The target was acyl carrier protein, a small acidic protein that carries growing acyl chains between enzymes.

Target sequence: MASQLDFKELQELSAEILGIDPEQVQMDKSFQRDLAADSLDLVELIAAIEDKYDVELPDEELEKMKTIADLWKFLEQKTAERLEA

Starting nanobody (VHH): QVQLVETGGGSVQAGDSLTLSCAASERIEDIYRLGWYRQVPGKEREPVAALYIPRGTTNYADSVEGRFTISRDNAKNTMYLRMSSLKPEDTAVYYCAAYQRPGSGGRVRYWGQGTQVTVSS

In silico complex, binder last:
Amino acid sequence: MASQLDFKELQELSAEILGIDPEQVQMDKSFQRDLAADSLDLVELIAAIEDKYDVELPDEELEKMKTIADLWKFLEQKTAERLEA
Amino acid sequence: QVQLVETGGGSVQAGDSLTLSCAASERIEDIYRLGWYRQVPGKEREPVAALYIPRGTTNYADSVEGRFTISRDNAKNTMYLRMSSLKPEDTAVYYCAAYQRPGSGGRVRYWGQGTQVTVSS
């Protein structure tokens, strides 16, 4: 269970799943265009994110996620909601 | 450098099963992802199935979920795609692909030459 969001942890997890250098995982990078992630890569990454952060990401939200920043914003929102509960 | 060779393609009828093989020149346990892709002329190559070695998980495109199974045999250095309940829309050139484990320098993907699968109604 994540106690506090750390972008470096997201970088390292994303890099492990996608098979890239963590330094390539930056806020402005597109999953498809910049990181060469296909749809199955995204499914695998999202599954790993859900497990690590104990969150659920519906398919509708996944379809809207194009960049690392989109994923980070989702995690920030889910973490904020958890603290308020 | 990883060399990949697909075999097992052919012509079958709808409802039939077919198993593709992908022999690798490197030990497949040293590869972080193996996958199958397919391409219909005039369209982009699309992912079909993937096997992620670090986590031991598999993922499938929605169009083949429940019909196709990806697997591997480390002793033979070979990945497989078992295709059942084949449909005419499964007709394509099928490619296997491998990604090397992470290191400095980024994502490196290797492709096989492709094998044709034709499914007649």

The site included a helix end and loop around target A15 to D21, and a second loop and helix from A36 to D51. The first stretch offered exposed backbone, while the second set hydrophobic L40 among acidic D38, D41 and E44. The nanobody met this surface with all three CDRs and a little framework. Numbering is sequential along each chain and follows no antibody scheme.

Nothing was measured at the bench: the structures and binding effects were all computational predictions. Each round made substitutions in the best design so far, which I call the parent.

## Round 1: Y32H

Binder Y32, in CDR1, lay against target I17, L18 and G19 and hydrogen-bonded to the L18 backbone. With Y32H, predicted affinity improved over the starting design, and the variant became the parent. Histidine stayed against G19 and hydrogen-bonded to the backbone of E16, I17 and G19. A more compact ring may have fitted this turn of the target better.

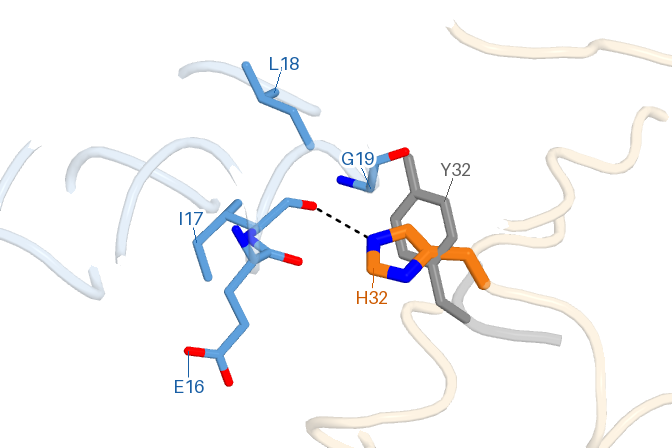
Y32H beside target E16 to G19, with the old side chain in gray, the new one in orange and target residues in blue. Only one of the repeated predictions is pictured each time, with dashes for its possible hydrogen bonds; the text goes by what most predictions agree on, which may be fewer bonds.

## Round 2: R33H

Next door in CDR1, R33 formed salt bridges with target D38 and D41. The change was R33H, and the predicted hold on the target became far looser. No reliable binding pose emerged. Histidine is shorter and mostly neutral, so it probably could not pair with those carboxylates as arginine had.

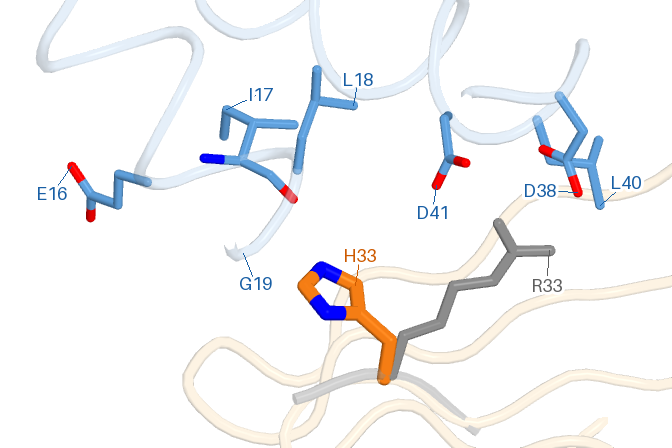
R33H overlaid on the parent's pose, near target D38, L40 and D41.

## Round 3: R33F

R33F put a hydrophobic ring in place of the same arginine, the partner of target D38 and D41. Computed affinity worsened sharply, and the binder could not be placed with confidence. Phenylalanine offers neither charge nor side-chain hydrogen bond donors, which likely made it a poor neighbor for aspartates.

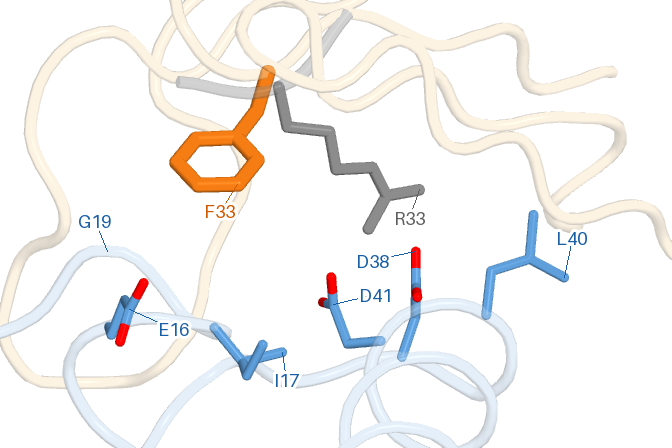
R33F overlaid on the parent's pose, with target D38, L40 and D41.

## Round 4: Y52R

In CDR2, Y52 rested on target E44 and hydrogen-bonded to D41 and to the backbone of L40 and D41. As I read the prediction, Y52R was a loss for binding. The pose was too uncertain to assign contacts. My guess is that extra positive charge, even beside acidic residues, could not replace the packing of a rigid ring.

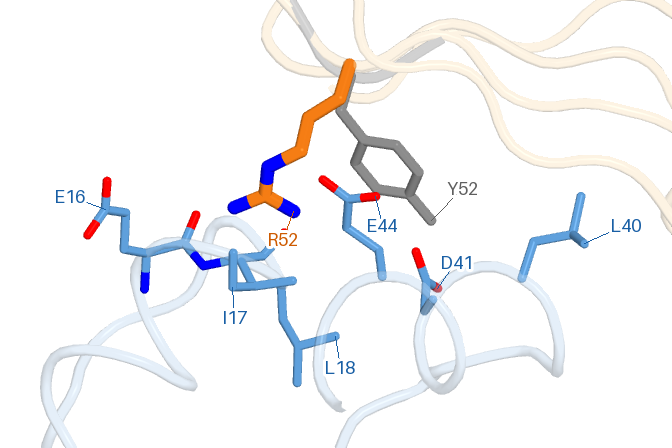
Y52R overlaid on the parent's pose, near target L40, D41 and E44.

## Round 5: H32F, Y52F and N59W

Binder H32 hydrogen-bonded to the target backbone around G19, and Y52 engaged L40, D41 and E44. N59, in CDR2, touched target L40 and V43 and hydrogen-bonded to E44. Swapping in H32F, Y52F and N59W gave a stronger predicted binder, and all three were carried forward.

F32 now sat against target L18 and G19, F52 against L40 and E44, and W59 against L40. Elsewhere, binder R33, P54 and R55 picked up contacts with target L40, E16 and A47, respectively. Binder Y37 and P47 lost their contacts with D38, and A50 its packing against L40. Better nonpolar packing may have outweighed the lost hydrogen bonds, but no single substitution could be credited.

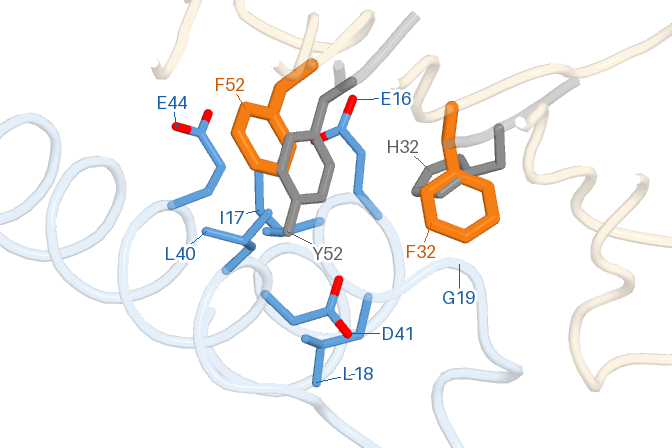
H32F and Y52F with target L18, G19, L40 and E44.

## Round 6: G106Y

G106, in CDR3, only grazed target G19. With G106Y, predicted affinity declined from the parent's. Tyrosine made hardly any contact with G19 either, and binder R101 lost a hydrogen bond to the target A15 backbone. The added bulk may have disturbed CDR3 while contributing little of its own.

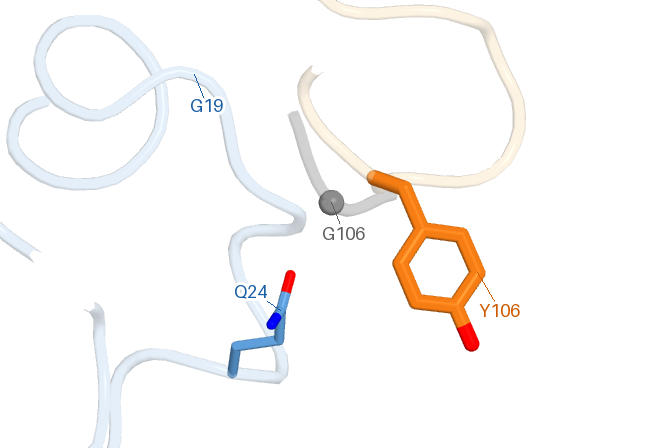
G106Y near target G19 and Q24.

## Round 7: F32L

Binder F32 covered target L18 and G19. The change to leucine made the modelled hold far looser and left no dependable pose. Since leucine is also hydrophobic, I suspect that this stretch of backbone needed a flat ring against it.

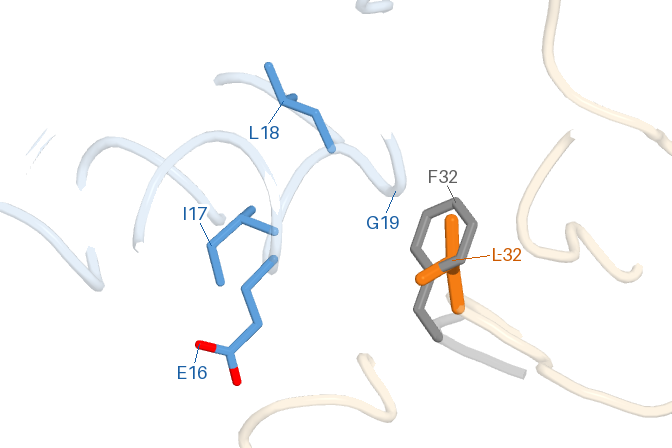
F32L beside target E16, I17, L18 and G19.

## Round 8: R33S

R33S shortened the arginine that bridged target D38 and D41 and by now also leaned on L40. Predicted affinity worsened greatly. The binder took a different pose, in which serine merely brushed target E44. Together with the histidine and phenylalanine results, this suggested that arginine's reach and charge helped set the binding orientation.

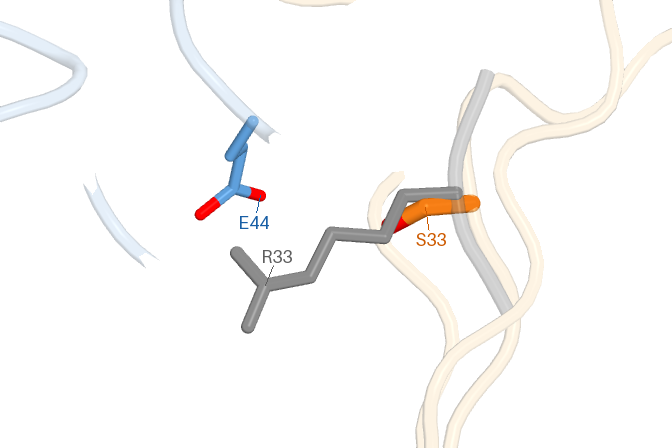
R33S and target E44, with the parent superimposed on the variant.

## Round 9: A50I, G106P and R107I

A50 in CDR2 and G106 in CDR3 made only glancing contact with target L40 and G19, respectively. R107, also in CDR3, formed a salt bridge with target D41 and hydrogen-bonded to the L18 backbone. I read A50I, G106P and R107I together as a large predicted loss for binding. No convincing pose was found. Removing the arginine was a plausible cause, though crowding by I50 or a loop stiffened by P106 could also have contributed.

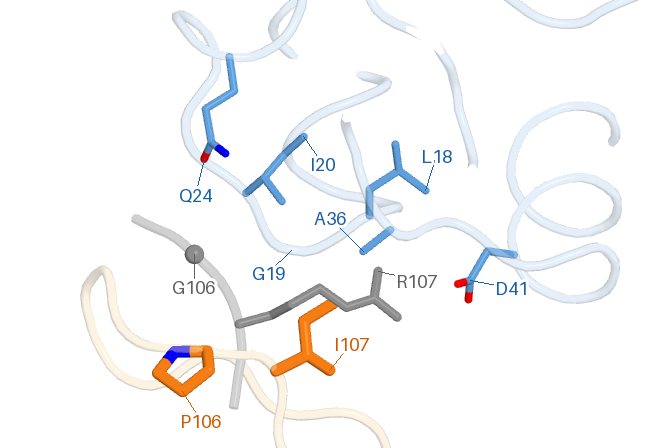
R107I and G106P near target L18, G19, A36 and D41.

## Round 10: P102G

P102, in CDR3, had touched target G19 at the start but had no consistent contact in the current parent. With glycine swapped in, the design was predicted to be a much stronger binder and became the parent.

G102 made a backbone-to-backbone hydrogen bond with G19. Binder R101 also gained packing against target E16, and R107 regained a hydrogen bond to the A36 backbone. Proline restricts the chain and lacks an amide hydrogen, so glycine probably both supplied a donor and let the loop settle closer.

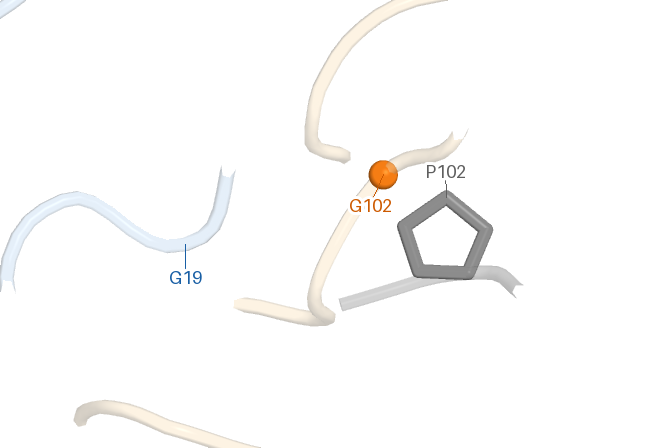
P102G beside target G19.

## Round 11: R107F

Binder R107 now linked target D41 with the backbone of L18 and A36. R107F brought a steep decline from the parent in computed affinity, with no trustworthy pose. Phenylalanine kept the bulk, but presumably left the carboxylate and backbone carbonyls without a partner.

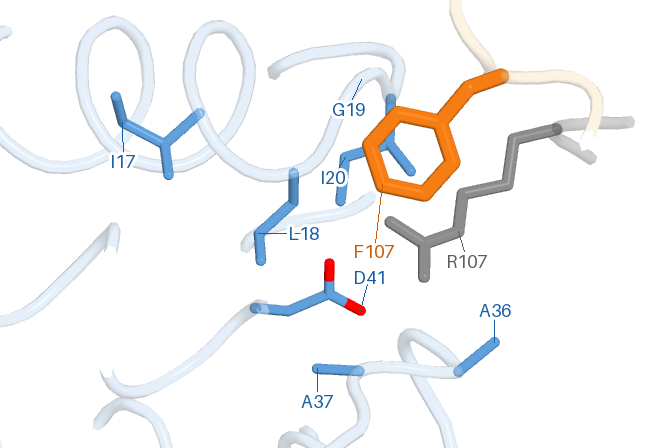
R107F among target L18, I20, A36 and D41.

## Round 12: F32M

F32M replaced the ring lying on target L18 and G19 with a flexible chain. The predicted effect was a far looser hold. Methionine touched target I17 instead. Binder F52 gained contact with target V43 and R109 a salt bridge with D38, but R55 and T57 lost their polar bonds to E44, and P54 left E16. The ring at 32 seemed to help seat CDR2 as well.

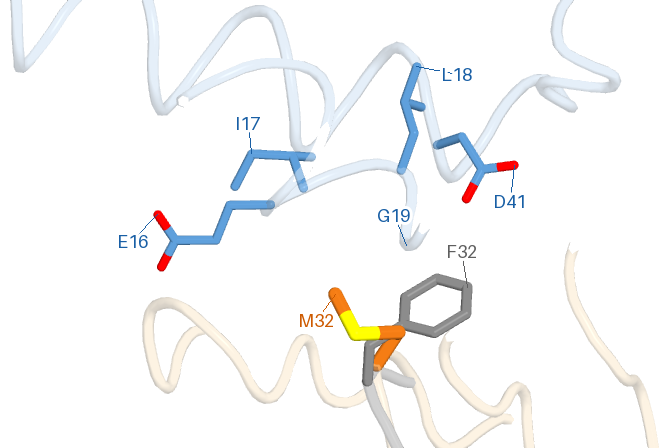
F32M near target I17, L18 and G19.

## Round 13: F32H, W59I and R107Q

Binder F32 lay on target L18 and G19, W59 lay on L40, and R107 held D41 and the L18 and A36 backbone. With F32H, W59I and R107Q entered together, expected affinity worsened markedly, and the pose was unresolved. Histidine had served at 32 earlier, so I would suspect the lost charge at 107 or the smaller side chain at 59, though neither was isolated here.

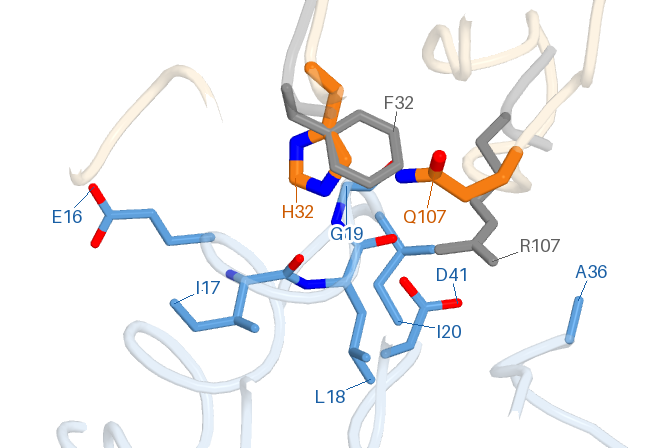
R107Q and F32H overlaid on the parent's pose, near target L18, G19, A36 and D41.

## Round 14: R33S, F52S and R107K

Binder R33 paired with target D38 and D41, F52 covered L40 and E44, and R107 bound D41 and nearby backbone. To my eye, the prediction made R33S, F52S and R107K a heavy loss for binding. There was no reliable pose to inspect. R33S had already been very costly alone, so this round could not show whether lysine might serve at 107.

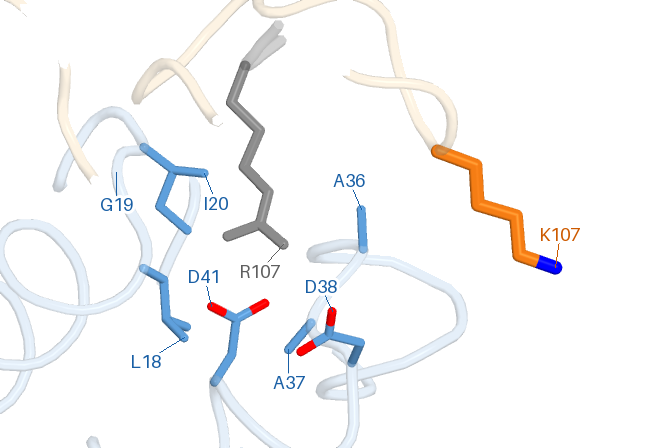
R107K overlaid on the parent's pose, near target L18, A36 and D41.

## Round 15: R107N

The parent's R107 still reached target D41 and the backbone of L18 and A36. Swapping in asparagine alone left a much weaker predicted binder with no settled placement. Asparagine can donate hydrogen bonds, but it likely lacked the length and charge to join those groups.

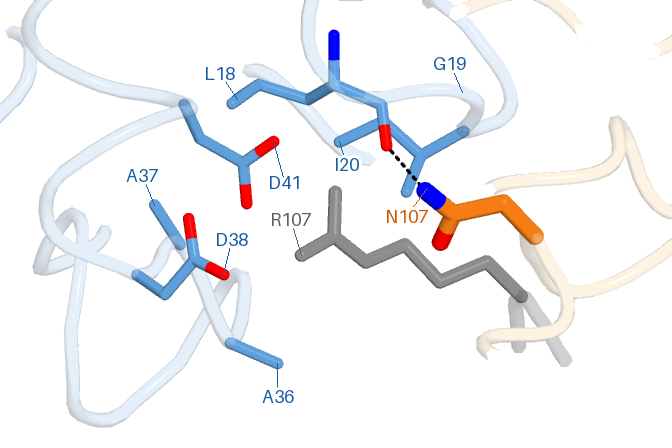
R107N with target L18, A36, D38 and D41.

## Round 16: F52N

Binder F52 rested against target L40 and E44. With F52N, modelled affinity fell far below the parent's, and the pose was uncertain. A small polar amide probably could not cover the leucine and the nonpolar stem of the glutamate.

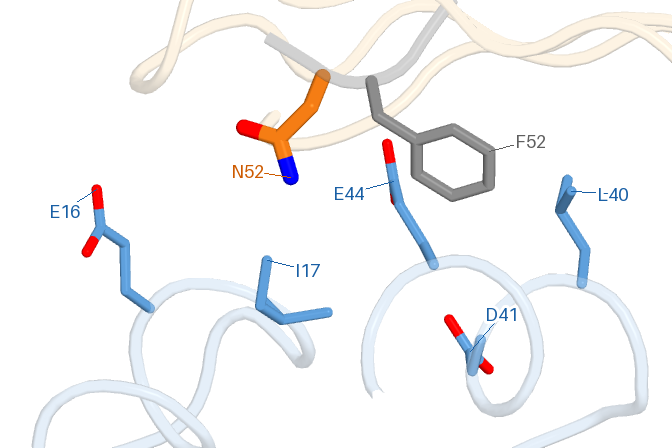
F52N near target L40, D41 and E44.

## Round 17: F32Y, T57S and G102P

Binder F32 contacted target L18 and G19, T57 in CDR2 touched and hydrogen-bonded to E44, and G102 bonded to the G19 backbone. The changes were T57S and two reversions, F32Y and G102P. The computed hold became far looser, with no credible pose. Restoring proline likely undid the gain from round 10, although the other substitutions may have added to the cost.

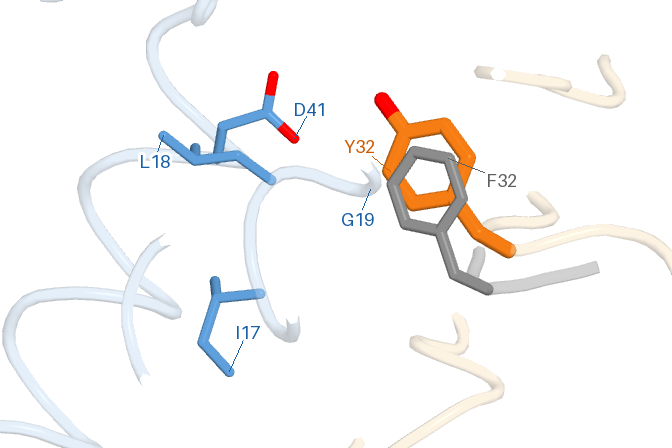
F32Y beside target I17, L18, G19 and D41.

## Round 18: F52Q

F52Q put a longer amide in place of the ring on target L40 and E44. Predicted affinity worsened severely. The pose shifted, and glutamine only skimmed target E16, I17 and E44. Binder R33 traded its D38 salt bridge for a hydrogen bond to the I17 backbone and packing on D41. Binder Y37 met L40, while P54 and R55 lost contact with E16 and I17, respectively. I inferred that an aromatic at 52 helped keep its neighbors aligned.

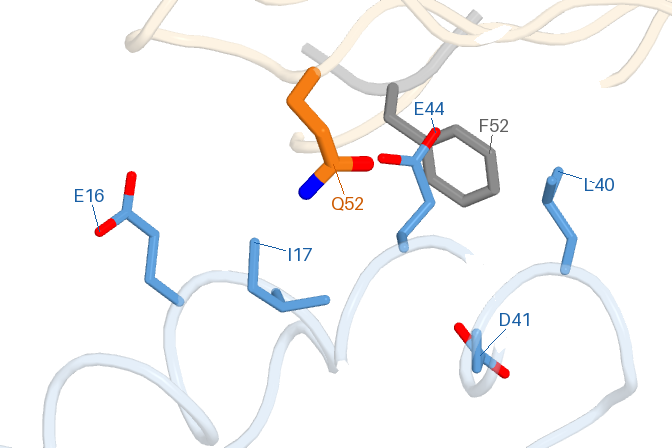
F52Q with target E16, I17, L40 and E44.

## Round 19: T57I, R101K and G102S

Binder T57 hydrogen-bonded to target E44, and G102 to the G19 backbone. R101, in CDR3, bonded to the backbone of target A15 and E16 while lying against E16 and G19. I took T57I, R101K and G102S as a large predicted loss for binding. I57 and S102 made no persistent contact, and K101 kept only the packing against G19. Each position lost hydrogen bonding, so the cost could not be assigned to just one.

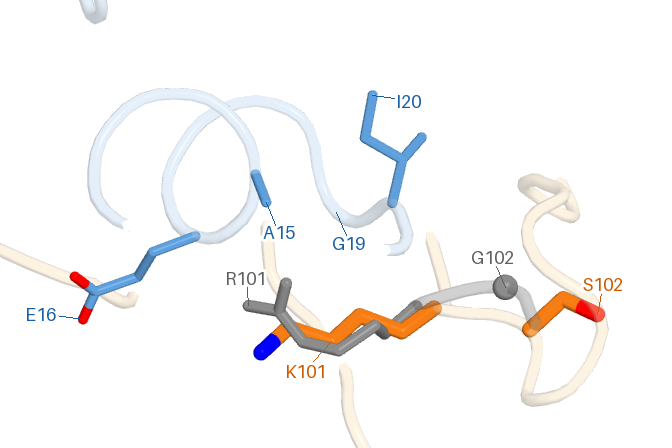
R101K and G102S near target A15, E16, G19 and I20.

## The best design and what it suggested

The best design came from round 10. It carried Y32F, Y52F, N59W and P102G relative to the start, had a confidently modelled interface, and was predicted to bind far better.

Final sequence: QVQLVETGGGSVQAGDSLTLSCAASERIEDIFRLGWYRQVPGKEREPVAALFIPRGTTWYADSVEGRFTISRDNAKNTMYLRMSSLKPEDTAVYYCAAYQRGGSGGRVRYWGQGTQVTVSS

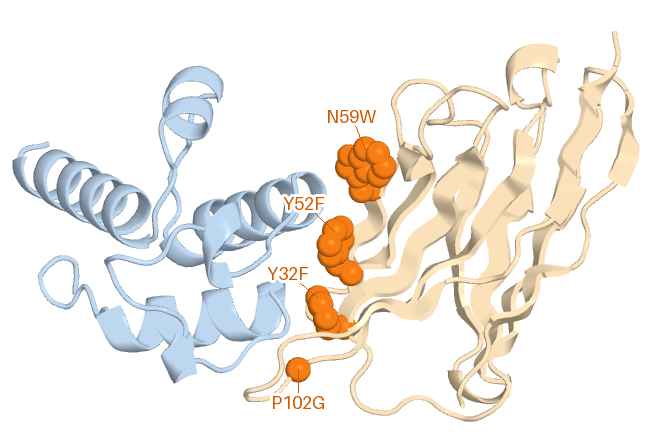
The final complex, with the target in pale blue, the binder in pale orange and side chains that differ from the start as orange spheres.

The predictions favored arginine at binder 33 and 107, the first pairing with target D38 and D41 and the second joining D41 to nearby backbone. They favored flat rings at 32, against target L18 and G19, and at 52, against L40 and E44. At 102 they preferred glycine, whose backbone could meet that of G19.

The evidence was thinner for binder W59 on L40, T57 on E44 and R101 on the A15 and E16 backbone, since these positions changed only in combinations. R55, which bridged target E44 and D51, was never varied.

The predictions argued against short or neutral replacements for R33 and R107, nonaromatic side chains at 32 and 52, proline at 102 and a bulky ring at 106. Acidic as this target was, they did not reward trading the ring at 52 for positive charge. They favored arginines that reached specific carboxylates, aromatic packing beside them, and a CDR3 able to lie close to the target's backbone.